# Nanobody Side Chains Against an HPr Phosphocarrier Protein

The target was an HPr family phosphocarrier protein from Eubacteriales.

Target sequence: MVSEKITVKNPSGLHLRPAGILSNIASKCVSDVTLVKGDKRVNPKSVLVLMAAGIKCGDEITVECSGETEADDLKTIIDAIASGLGE

Starting nanobody sequence: QVQLVESVGGLVQPGDSLRLSCAASGPTESIIAMAWFRQVPGKEREFVSHIFSSGYTRYADSVEGRFTISRDSAKRTVYLQMNTLAPEDTAAYYCAAATKFGFTWRSVSDYDSWGQGTLVTVSS

A model of the two together, with the target as the first chain:
């Protein structure tokens, strides 16, 4: 398992269209992907679960990836969030 | 359409440094990321580095610690500072920009605008 922290900086956070974009990207990753905020553990491959998590602009989260391609998938998810998710 | 113009490359010796620049024009406010790729003769273009509009950067493992991507305050020009150059860094270097959302940001297909390329030769 590999992990990295990132602060969500896009205005909508992981809601609406940004959540859809992130879930699409996460669904293409082979690894198990988890977003961690405090006690919450969220599977970003489901847009509904992701939106229900309440992750907002300014929140710091940890992205965890576990699997054969975990290092590359971590980079993909981190870069997706860092890109602003269309905002 | 975003247009990209790279600086002139060069012929250098191992251990030397070289700085490349890439000026963007056109609808540059739509740029999500700018990147450098390189192509060694007989091989496919490979990712070197990218920088998002937020300032977040990423490097290929082969250049991390030696190369630095940066941009000016106007965010219309990106630079690649290449330090400790070695013969394996010899390649055509391409500037790229993305105005559409990419998947990995490390693939050629993630970028929709490209410069003409500039040759960097590190003599042996």
């Amino acid at each position: 398992m590999v992990s990295e922290k990132i602060t969500v900086k896009n205005p909508s956070g992981l809601h609406l269209r940004p959540a859809g974009i992130l879930s699409n990207i996460a669904s293409k990753c082979v690894s198990d992907v988890t977003l961690v905020k405090g006690d919450k553990r969220v599977n970003p491959k489901s847009v509904l679960v992701l939106m229900a998590a309440g992750i907002k602009c300014g929140d710091e989260i940890t992205v965890e990836c576990s699997g054969e391609t975990e290092a590359d998938d971590l980079k993909t998810i981190i870069d997706a969030i860092a890109s602003g998710l269309g905002e | 359409q975003v247009q990209l113009v790279e600086s002139v490359g060069g012929l250098v010796q191992p251990g030397d440094s070289l700085r490349l620049s890439c000026a963007a024009s056109g609808p540059t406010e739509s740029i999500i990321a700018m990147a450098w790729f390189r192509q060694v003769p007989g091989k496919e273009r490979e990712f070197v580095s990218h920088i998002f509009s937020s300032g977040y950067t990423r490097y290929a493992d082969s250049v991390e610690g030696r190369f630095t991507i940066s941009r000016d305050s106007a965010k219309r020009t990106v630079y690649l500072q290449m330090n400790t150059l070695a013969p394996e860094d010899t390649a055509a270097y391409y500037c790229a920009a993305a105005t559409k959302f990419g998947f990995t940001w490390r693939s050629v297909s993630d970028y929709d605008s490209w410069g003409q390329g500039t040759l960097v030769t590190v003599s042996s």

Every structure and every verdict on binding here came from a computed prediction, not from a measurement.

## The CDR2 loop and the target's Ala82

The first design changed the binder's serine 54 to asparagine (numbering is sequential along each chain). Ser54, in CDR2, had donated a hydrogen bond to the backbone of the target's Ala82. The design outperformed the starting nanobody in silico and became the current lead. Asn54 kept that bond, while the binder's Tyr56 gained a hydrogen bond to target Asp79 and lost contact with Ile78. The binder's Trp105 also lost its packing against target Asp79 and Ser83. The benefit may therefore have come from a subtle resettling of the interface.

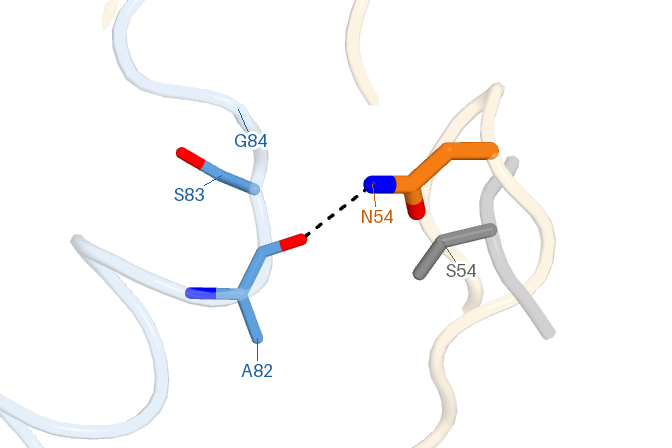
Serine 54 to asparagine, with the old side chain in gray, the new one in orange, and target Ala82, Ser83 and Gly84 in blue. Dashes in these pictures mark polar contacts in a single prediction; only those that persist from model to model count as bonds in the text.

Nearby in CDR2, phenylalanine 52 to tyrosine added a hydroxyl to a ring that lay against target Asp79, Ala82 and Ser83. This design was a poorer predicted binder than the current lead, so Phe52 stayed. Tyr52 preserved the packing and hydrogen-bonded to the backbone of Asp79, but the binder's Tyr56 lost its bond to that residue. The new bond apparently did not repay the cost of accommodating the hydroxyl.

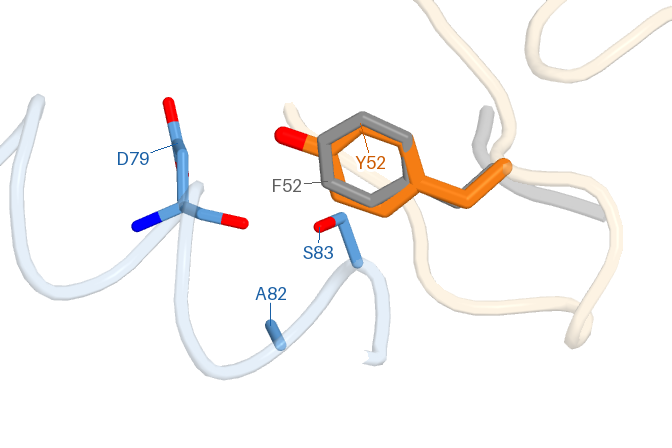
Phenylalanine 52 to tyrosine, beside target Asp79, Ala82 and Ser83.

## CDR3 and the helix bearing Ile25 and Lys28

In CDR3, phenylalanine 103 to leucine replaced a ring that rested on target Ile25, Lys28 and Thr76. The edit was predicted to be deleterious and was dropped. Leu103 reached only Lys28, which suggested that the smaller, branched side chain could not span the neighboring helices as the flat ring had.

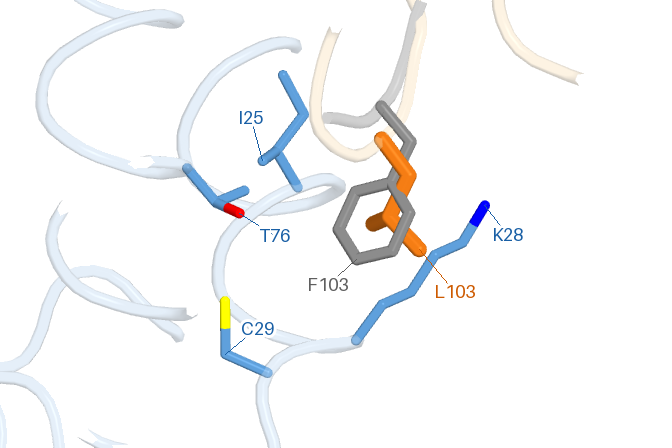
Phenylalanine 103 to leucine, with target Ile25, Lys28, Cys29 and Thr76.

One position earlier, glycine 102 to methionine introduced a long side chain where the binder had only grazed target Ile25. The design was expected to be a much weaker binder, and Gly102 was retained. No reliable model of the complex emerged. The loop may need glycine's flexibility to position the flanking Phe101 and Phe103, although the contacts could not establish this.

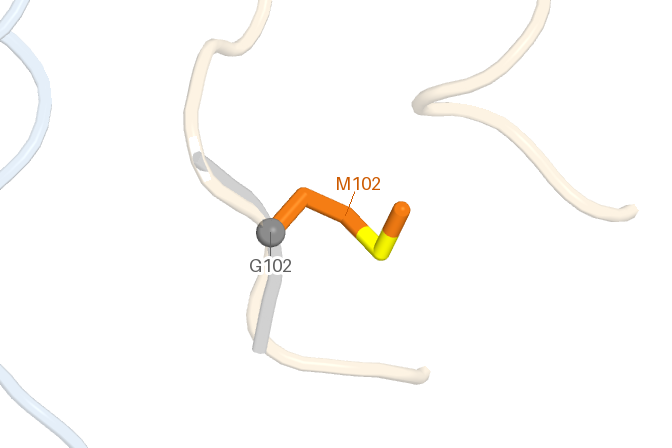
Glycine 102 to methionine, with no target residue near enough to be drawn.

## The surface around the target's Asp79

Arginine 58 to alanine shortened a CDR2 side chain that formed a salt bridge with target Asp79 and lay along both that residue and the like-charged Lys75. The design underperformed the current lead in silico and was set aside. Ala58 hardly reached Asp79. Elsewhere, the binder's Tyr56 settled against Asp79, while its Arg106 lost a hydrogen bond to target Thr76 and came close to Lys75. Losing the salt bridge probably outweighed any relief of repulsion at position 58.

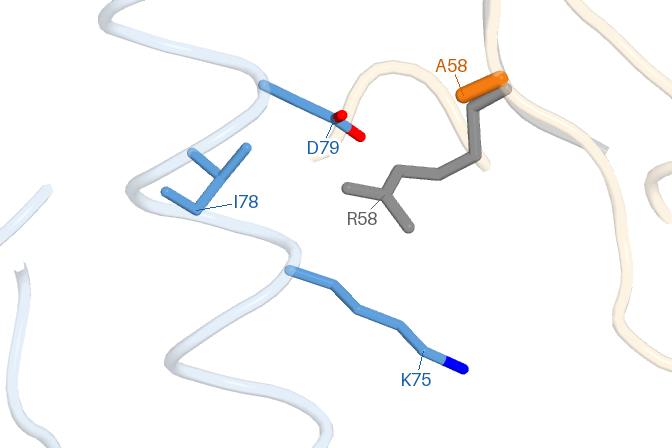
Arginine 58 to alanine, facing target Lys75, Ile78 and Asp79.

Tyrosine 56 to tryptophan enlarged a CDR2 ring that touched target Ala82 and hydrogen-bonded to Asp79. This edit was predicted to be advantageous, and the current lead now carried both Asn54 and Trp56. The tryptophan kept those interactions and also covered target Ile78, although the binder's Arg106 lost its salt bridge with Asp79. An indole likely suited this site because it combines a broad nonpolar face with an NH group that can donate a hydrogen bond.

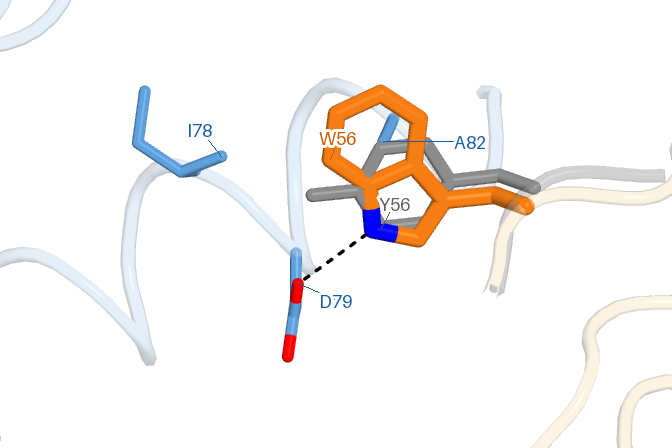
Tyrosine 56 to tryptophan, next to target Ile78, Asp79 and Ala82.

## Side chains along the target's helices

Phenylalanine 103 to tyrosine put a hydroxyl on the CDR3 ring that contacted target Ile25, Lys28 and Thr76. The result was a far poorer predicted binder and was not kept. It could not be placed on the target with confidence. One possible reason was that the ring's tip had no room for a hydroxyl, or no suitable partner for it.

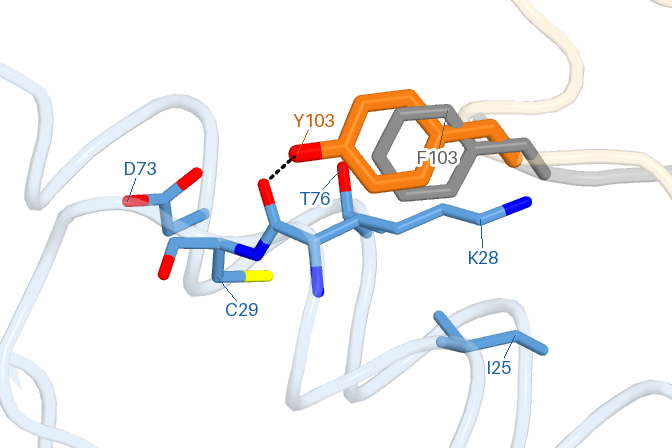
Phenylalanine 103 to tyrosine, among target Ile25, Lys28, Cys29, Asp73 and Thr76.

Back in CDR2, tryptophan 56 to phenylalanine replaced the indole that covered target Ile78 and Ala82 and bonded to Asp79. The design was expected to be a weaker binder, so Trp56 remained. Phe56 touched only Ala82, and the return of the salt bridge between binder Arg106 and target Asp79 did not compensate. Of the rings tried here, only tryptophan held Ile78 and the hydrogen bond at once, which plausibly explained its advantage.

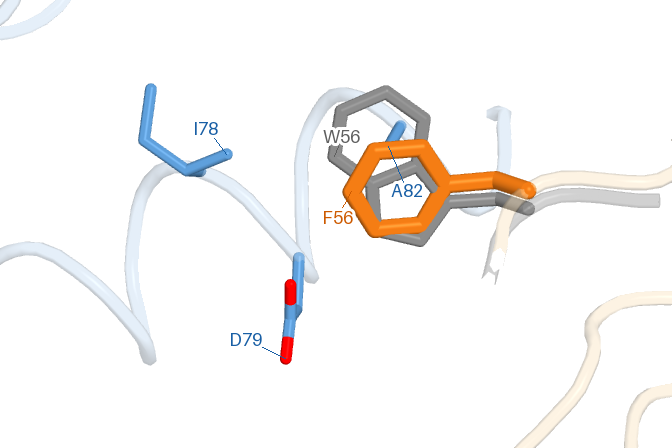
Tryptophan 56 to phenylalanine, beside target Ile78, Asp79 and Ala82.

Arginine 58 to leucine placed a nonpolar residue where the binder had leaned on target Lys75 and paired with the charge of Asp79. The edit was predicted to be severely damaging and was discarded. The model gave no dependable binding arrangement. Taken with the alanine result, this suggested that hydrophobic bulk could not replace a long, positive side chain beside the aspartate.

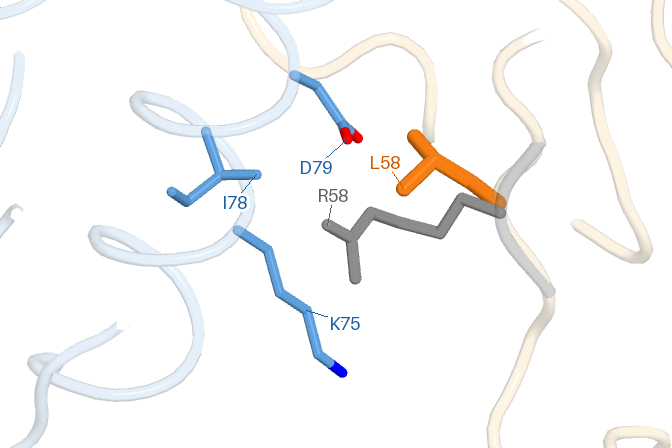
Arginine 58 to leucine, laid onto the earlier design's pose, with target Lys75, Ile78 and Asp79.

Phenylalanine 103 to isoleucine exchanged the CDR3 ring on target Ile25, Lys28 and Thr76 for a side chain branched near the backbone. This design underperformed by a wide margin in silico, leaving the current lead unchanged. Its contacts were too uncertain to read, but hydrophobicity alone seemed insufficient without the ring's shape and reach.

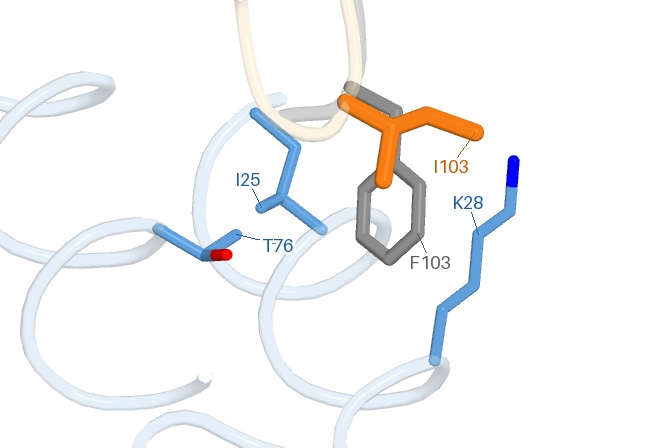
Phenylalanine 103 to isoleucine, near target Ile25, Lys28 and Thr76.

Phenylalanine 52 to tryptophan widened the CDR2 ring lying over target Asp79, Ala82 and Ser83. The edit was predicted to be strongly deleterious and went no further. No convincing complex was found. Since tyrosine had also fared worse, this site may have had little space for anything beyond a phenyl ring.

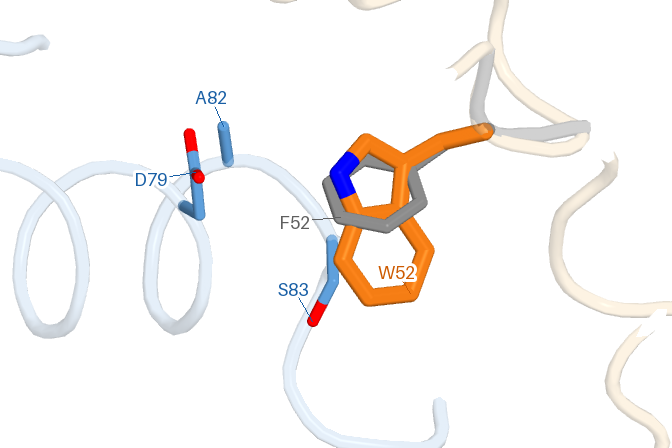
Phenylalanine 52 to tryptophan, with target Asp79, Ala82 and Ser83.

## The loops facing the target's Asp72 to Ser83

Threonine 104 to isoleucine altered a CDR3 residue that only brushed target Thr76 and Asp79. The design was a much poorer predicted binder, and Thr104 stayed. Its placement on the target was unresolved, and such light original contacts did not explain the loss. The small polar side chain may have helped to shape the loop.

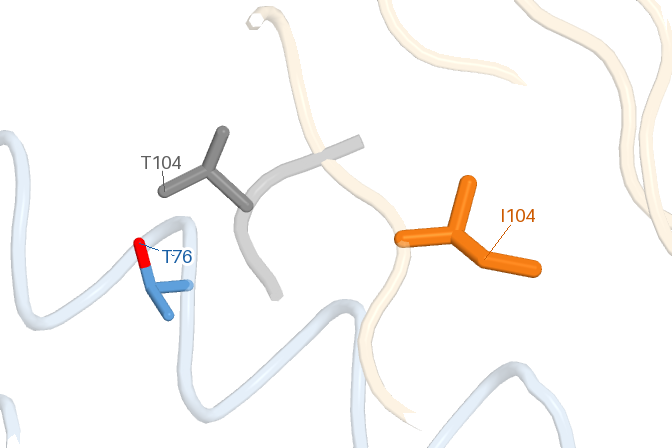
Threonine 104 to isoleucine, superimposed on the earlier design's pose, near target Thr76.

Further along CDR3 came arginine 106 to leucine. In the current lead, Arg106 ran alongside target Lys75 and hydrogen-bonded to Thr76 and the backbone of Asp72. The design was expected to be a far weaker binder and was rejected. No trustworthy complex was obtained, plausibly because a leucine side chain cannot form hydrogen bonds.

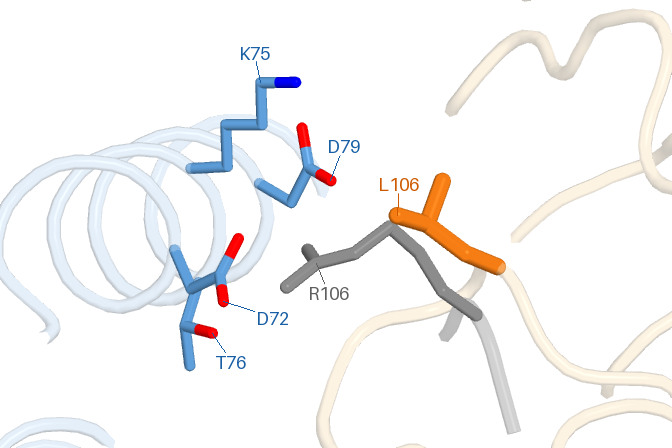
Arginine 106 to leucine, facing target Asp72, Lys75, Thr76 and Asp79.

Phenylalanine 103 to leucine was then made in the binder carrying Trp56, again removing the ring from target Ile25, Lys28 and Thr76. This time the edit was predicted to be highly damaging, and Phe103 was kept. Unlike the earlier leucine design, this one had no well-defined bound position. Lost packing probably mattered in both, but the contacts did not explain the larger penalty.

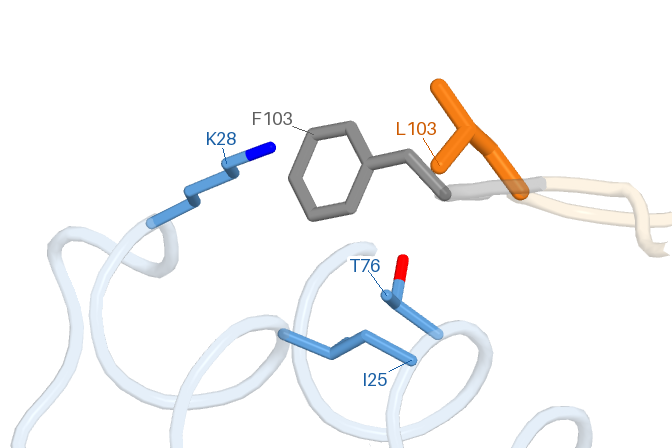
Phenylalanine 103 to leucine, beside target Ile25, Lys28 and Thr76.

Arginine 106 to serine put a small polar residue where the binder had engaged target Asp72, Lys75 and Thr76. The design greatly underperformed the current lead in silico and was dropped. Its interface could not be modelled reliably. Serine can form hydrogen bonds, but it was probably too short to reach arginine's partners.

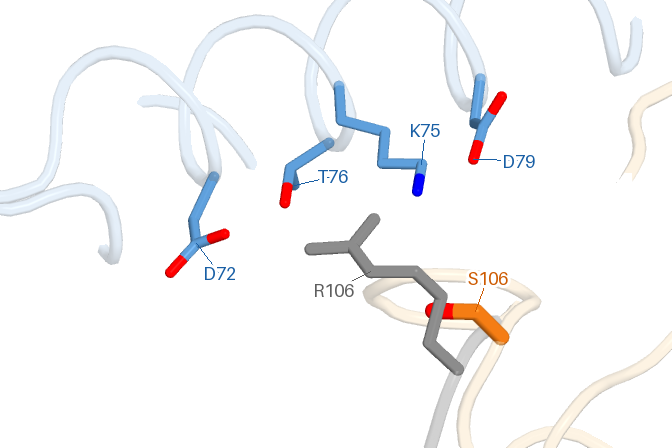
Arginine 106 to serine, with target Asp72, Lys75, Thr76 and Asp79.

In CDR2, phenylalanine 52 to lysine substituted a flexible, positive side chain for the ring on target Asp79, Ala82 and Ser83. This made a far poorer predicted binder, which was not carried forward. The prediction settled on no credible arrangement. Any attraction to Asp79 apparently failed to make up for losing a flat surface against the helix.

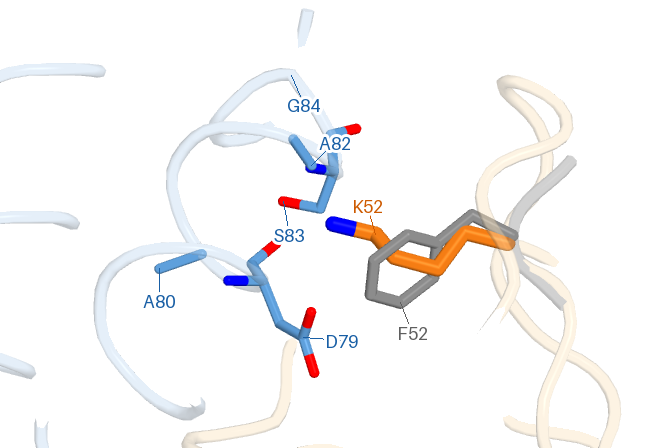
Phenylalanine 52 to lysine, laid onto the earlier design's pose, with target Asp79, Ala80, Ala82, Ser83 and Gly84.

Arginine 106 to glutamine introduced a neutral amide at the CDR3 position that bonded to target Asp72 and Thr76 and touched Lys75. The edit was predicted to be very deleterious, so the arginine remained. No new contacts could be assigned with confidence. Although glutamine donates hydrogen bonds and is longer than serine, it may still have lacked the necessary reach or charge.

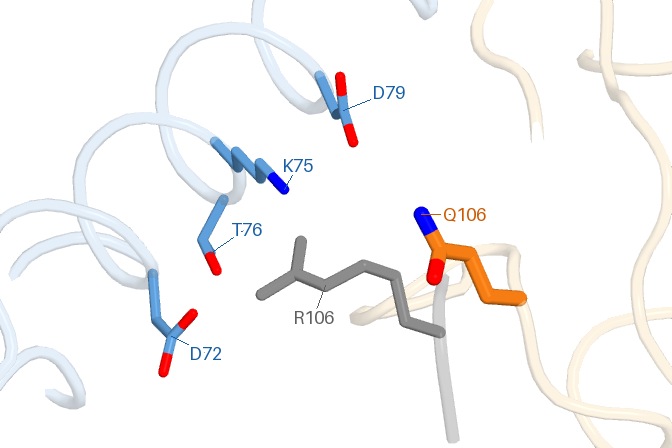
Arginine 106 to glutamine, near target Asp72, Lys75, Thr76 and Asp79.

Arginine 106 to histidine set a compact polar ring in place of the same binder side chain, which had spanned target Asp72, Lys75 and Thr76. The design was expected to be a much weaker binder and was not adopted. His106 still lay against Lys75, but the hydrogen bonds to Asp72 and Thr76 were gone, and the binder's Phe103 lost contact with Thr76. Arginine's bonds may therefore also have helped hold the neighboring part of CDR3 in place.

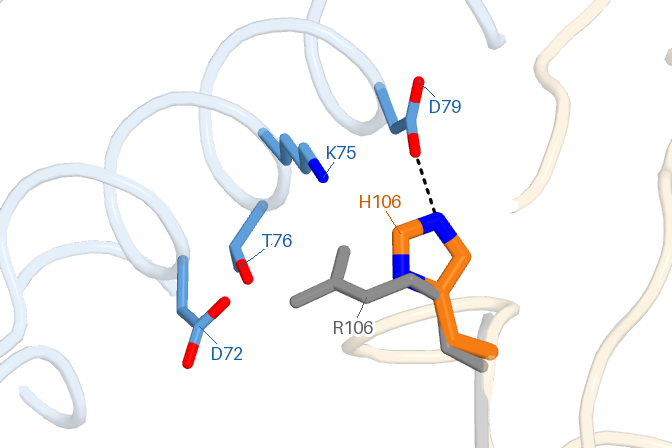
Arginine 106 to histidine, beside target Asp72, Lys75, Thr76 and Asp79.

Arginine 106 to tyrosine brought a longer, hydroxyl-bearing ring to the binder position that contacted target Asp72, Lys75 and Thr76. It underperformed heavily in silico, and the current lead stood. The bound geometry was left uncertain. A rigid, neutral ring presumably could not reproduce the bonds made by arginine's flexible chain and charged tip.

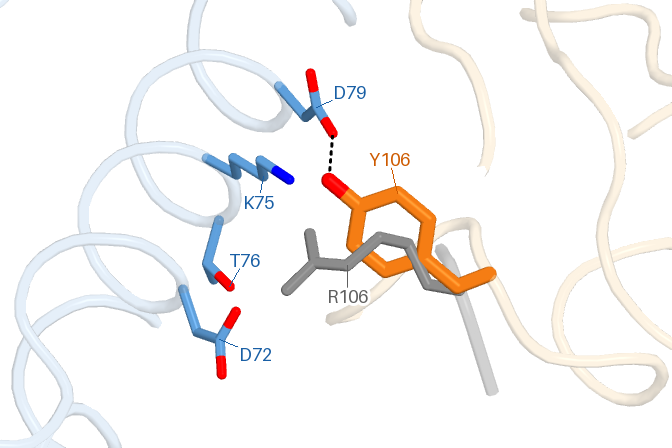
Arginine 106 to tyrosine, facing target Asp72, Lys75, Thr76 and Asp79.

## The interface as a whole

The best design combined serine 54 to asparagine with tyrosine 56 to tryptophan. It was a far better predicted binder than the starting nanobody, and its interface was modelled with moderate confidence.

Final sequence: QVQLVESVGGLVQPGDSLRLSCAASGPTESIIAMAWFRQVPGKEREFVSHIFSNGWTRYADSVEGRFTISRDSAKRTVYLQMNTLAPEDTAAYYCAAATKFGFTWRSVSDYDSWGQGTLVTVSS

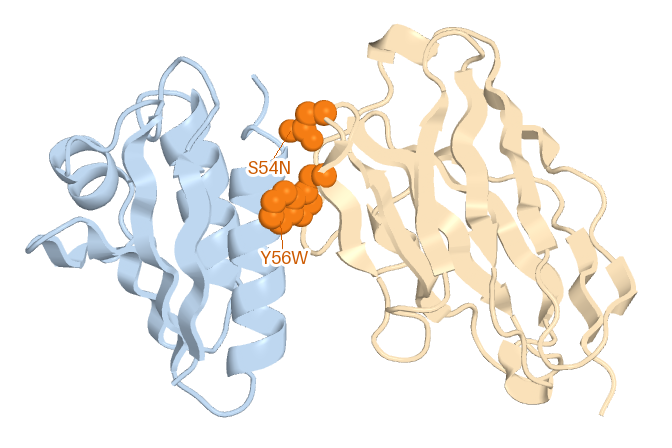
The final complex, with the target in pale blue, the binder in pale orange, and the side chains that differ from the start as orange spheres.

The predictions favored a binder that surrounded the target's Asp79 with polar partners: a salt bridge from Arg58 and hydrogen bonds from His50 and Trp56. Along the same helix, they favored arginine at binder position 106, reaching target Asp72 and Thr76, and asparagine over serine at position 54, beside the backbone of target Ala82.

Aromatic rings supplied much of the modelled packing. Binder position 56 did best with tryptophan over target Ile78 and Ala82, whereas positions 52 and 103 did best with phenylalanine. The binder's Phe101 covered target Ile21, Ile25, Ser83 and Leu85, and its framework Asp61 formed a salt bridge with target Lys75. Like His50, these two binder residues were never edited, so their preferences remained untested.

The predictions argued against replacing either interface arginine with a neutral residue, enlarging or charging Phe52, and making Phe103 aliphatic or giving it a hydroxyl. They also disfavored bulkier hydrophobic residues at the binder's Gly102 and Thr104, even though those positions made little contact with the target.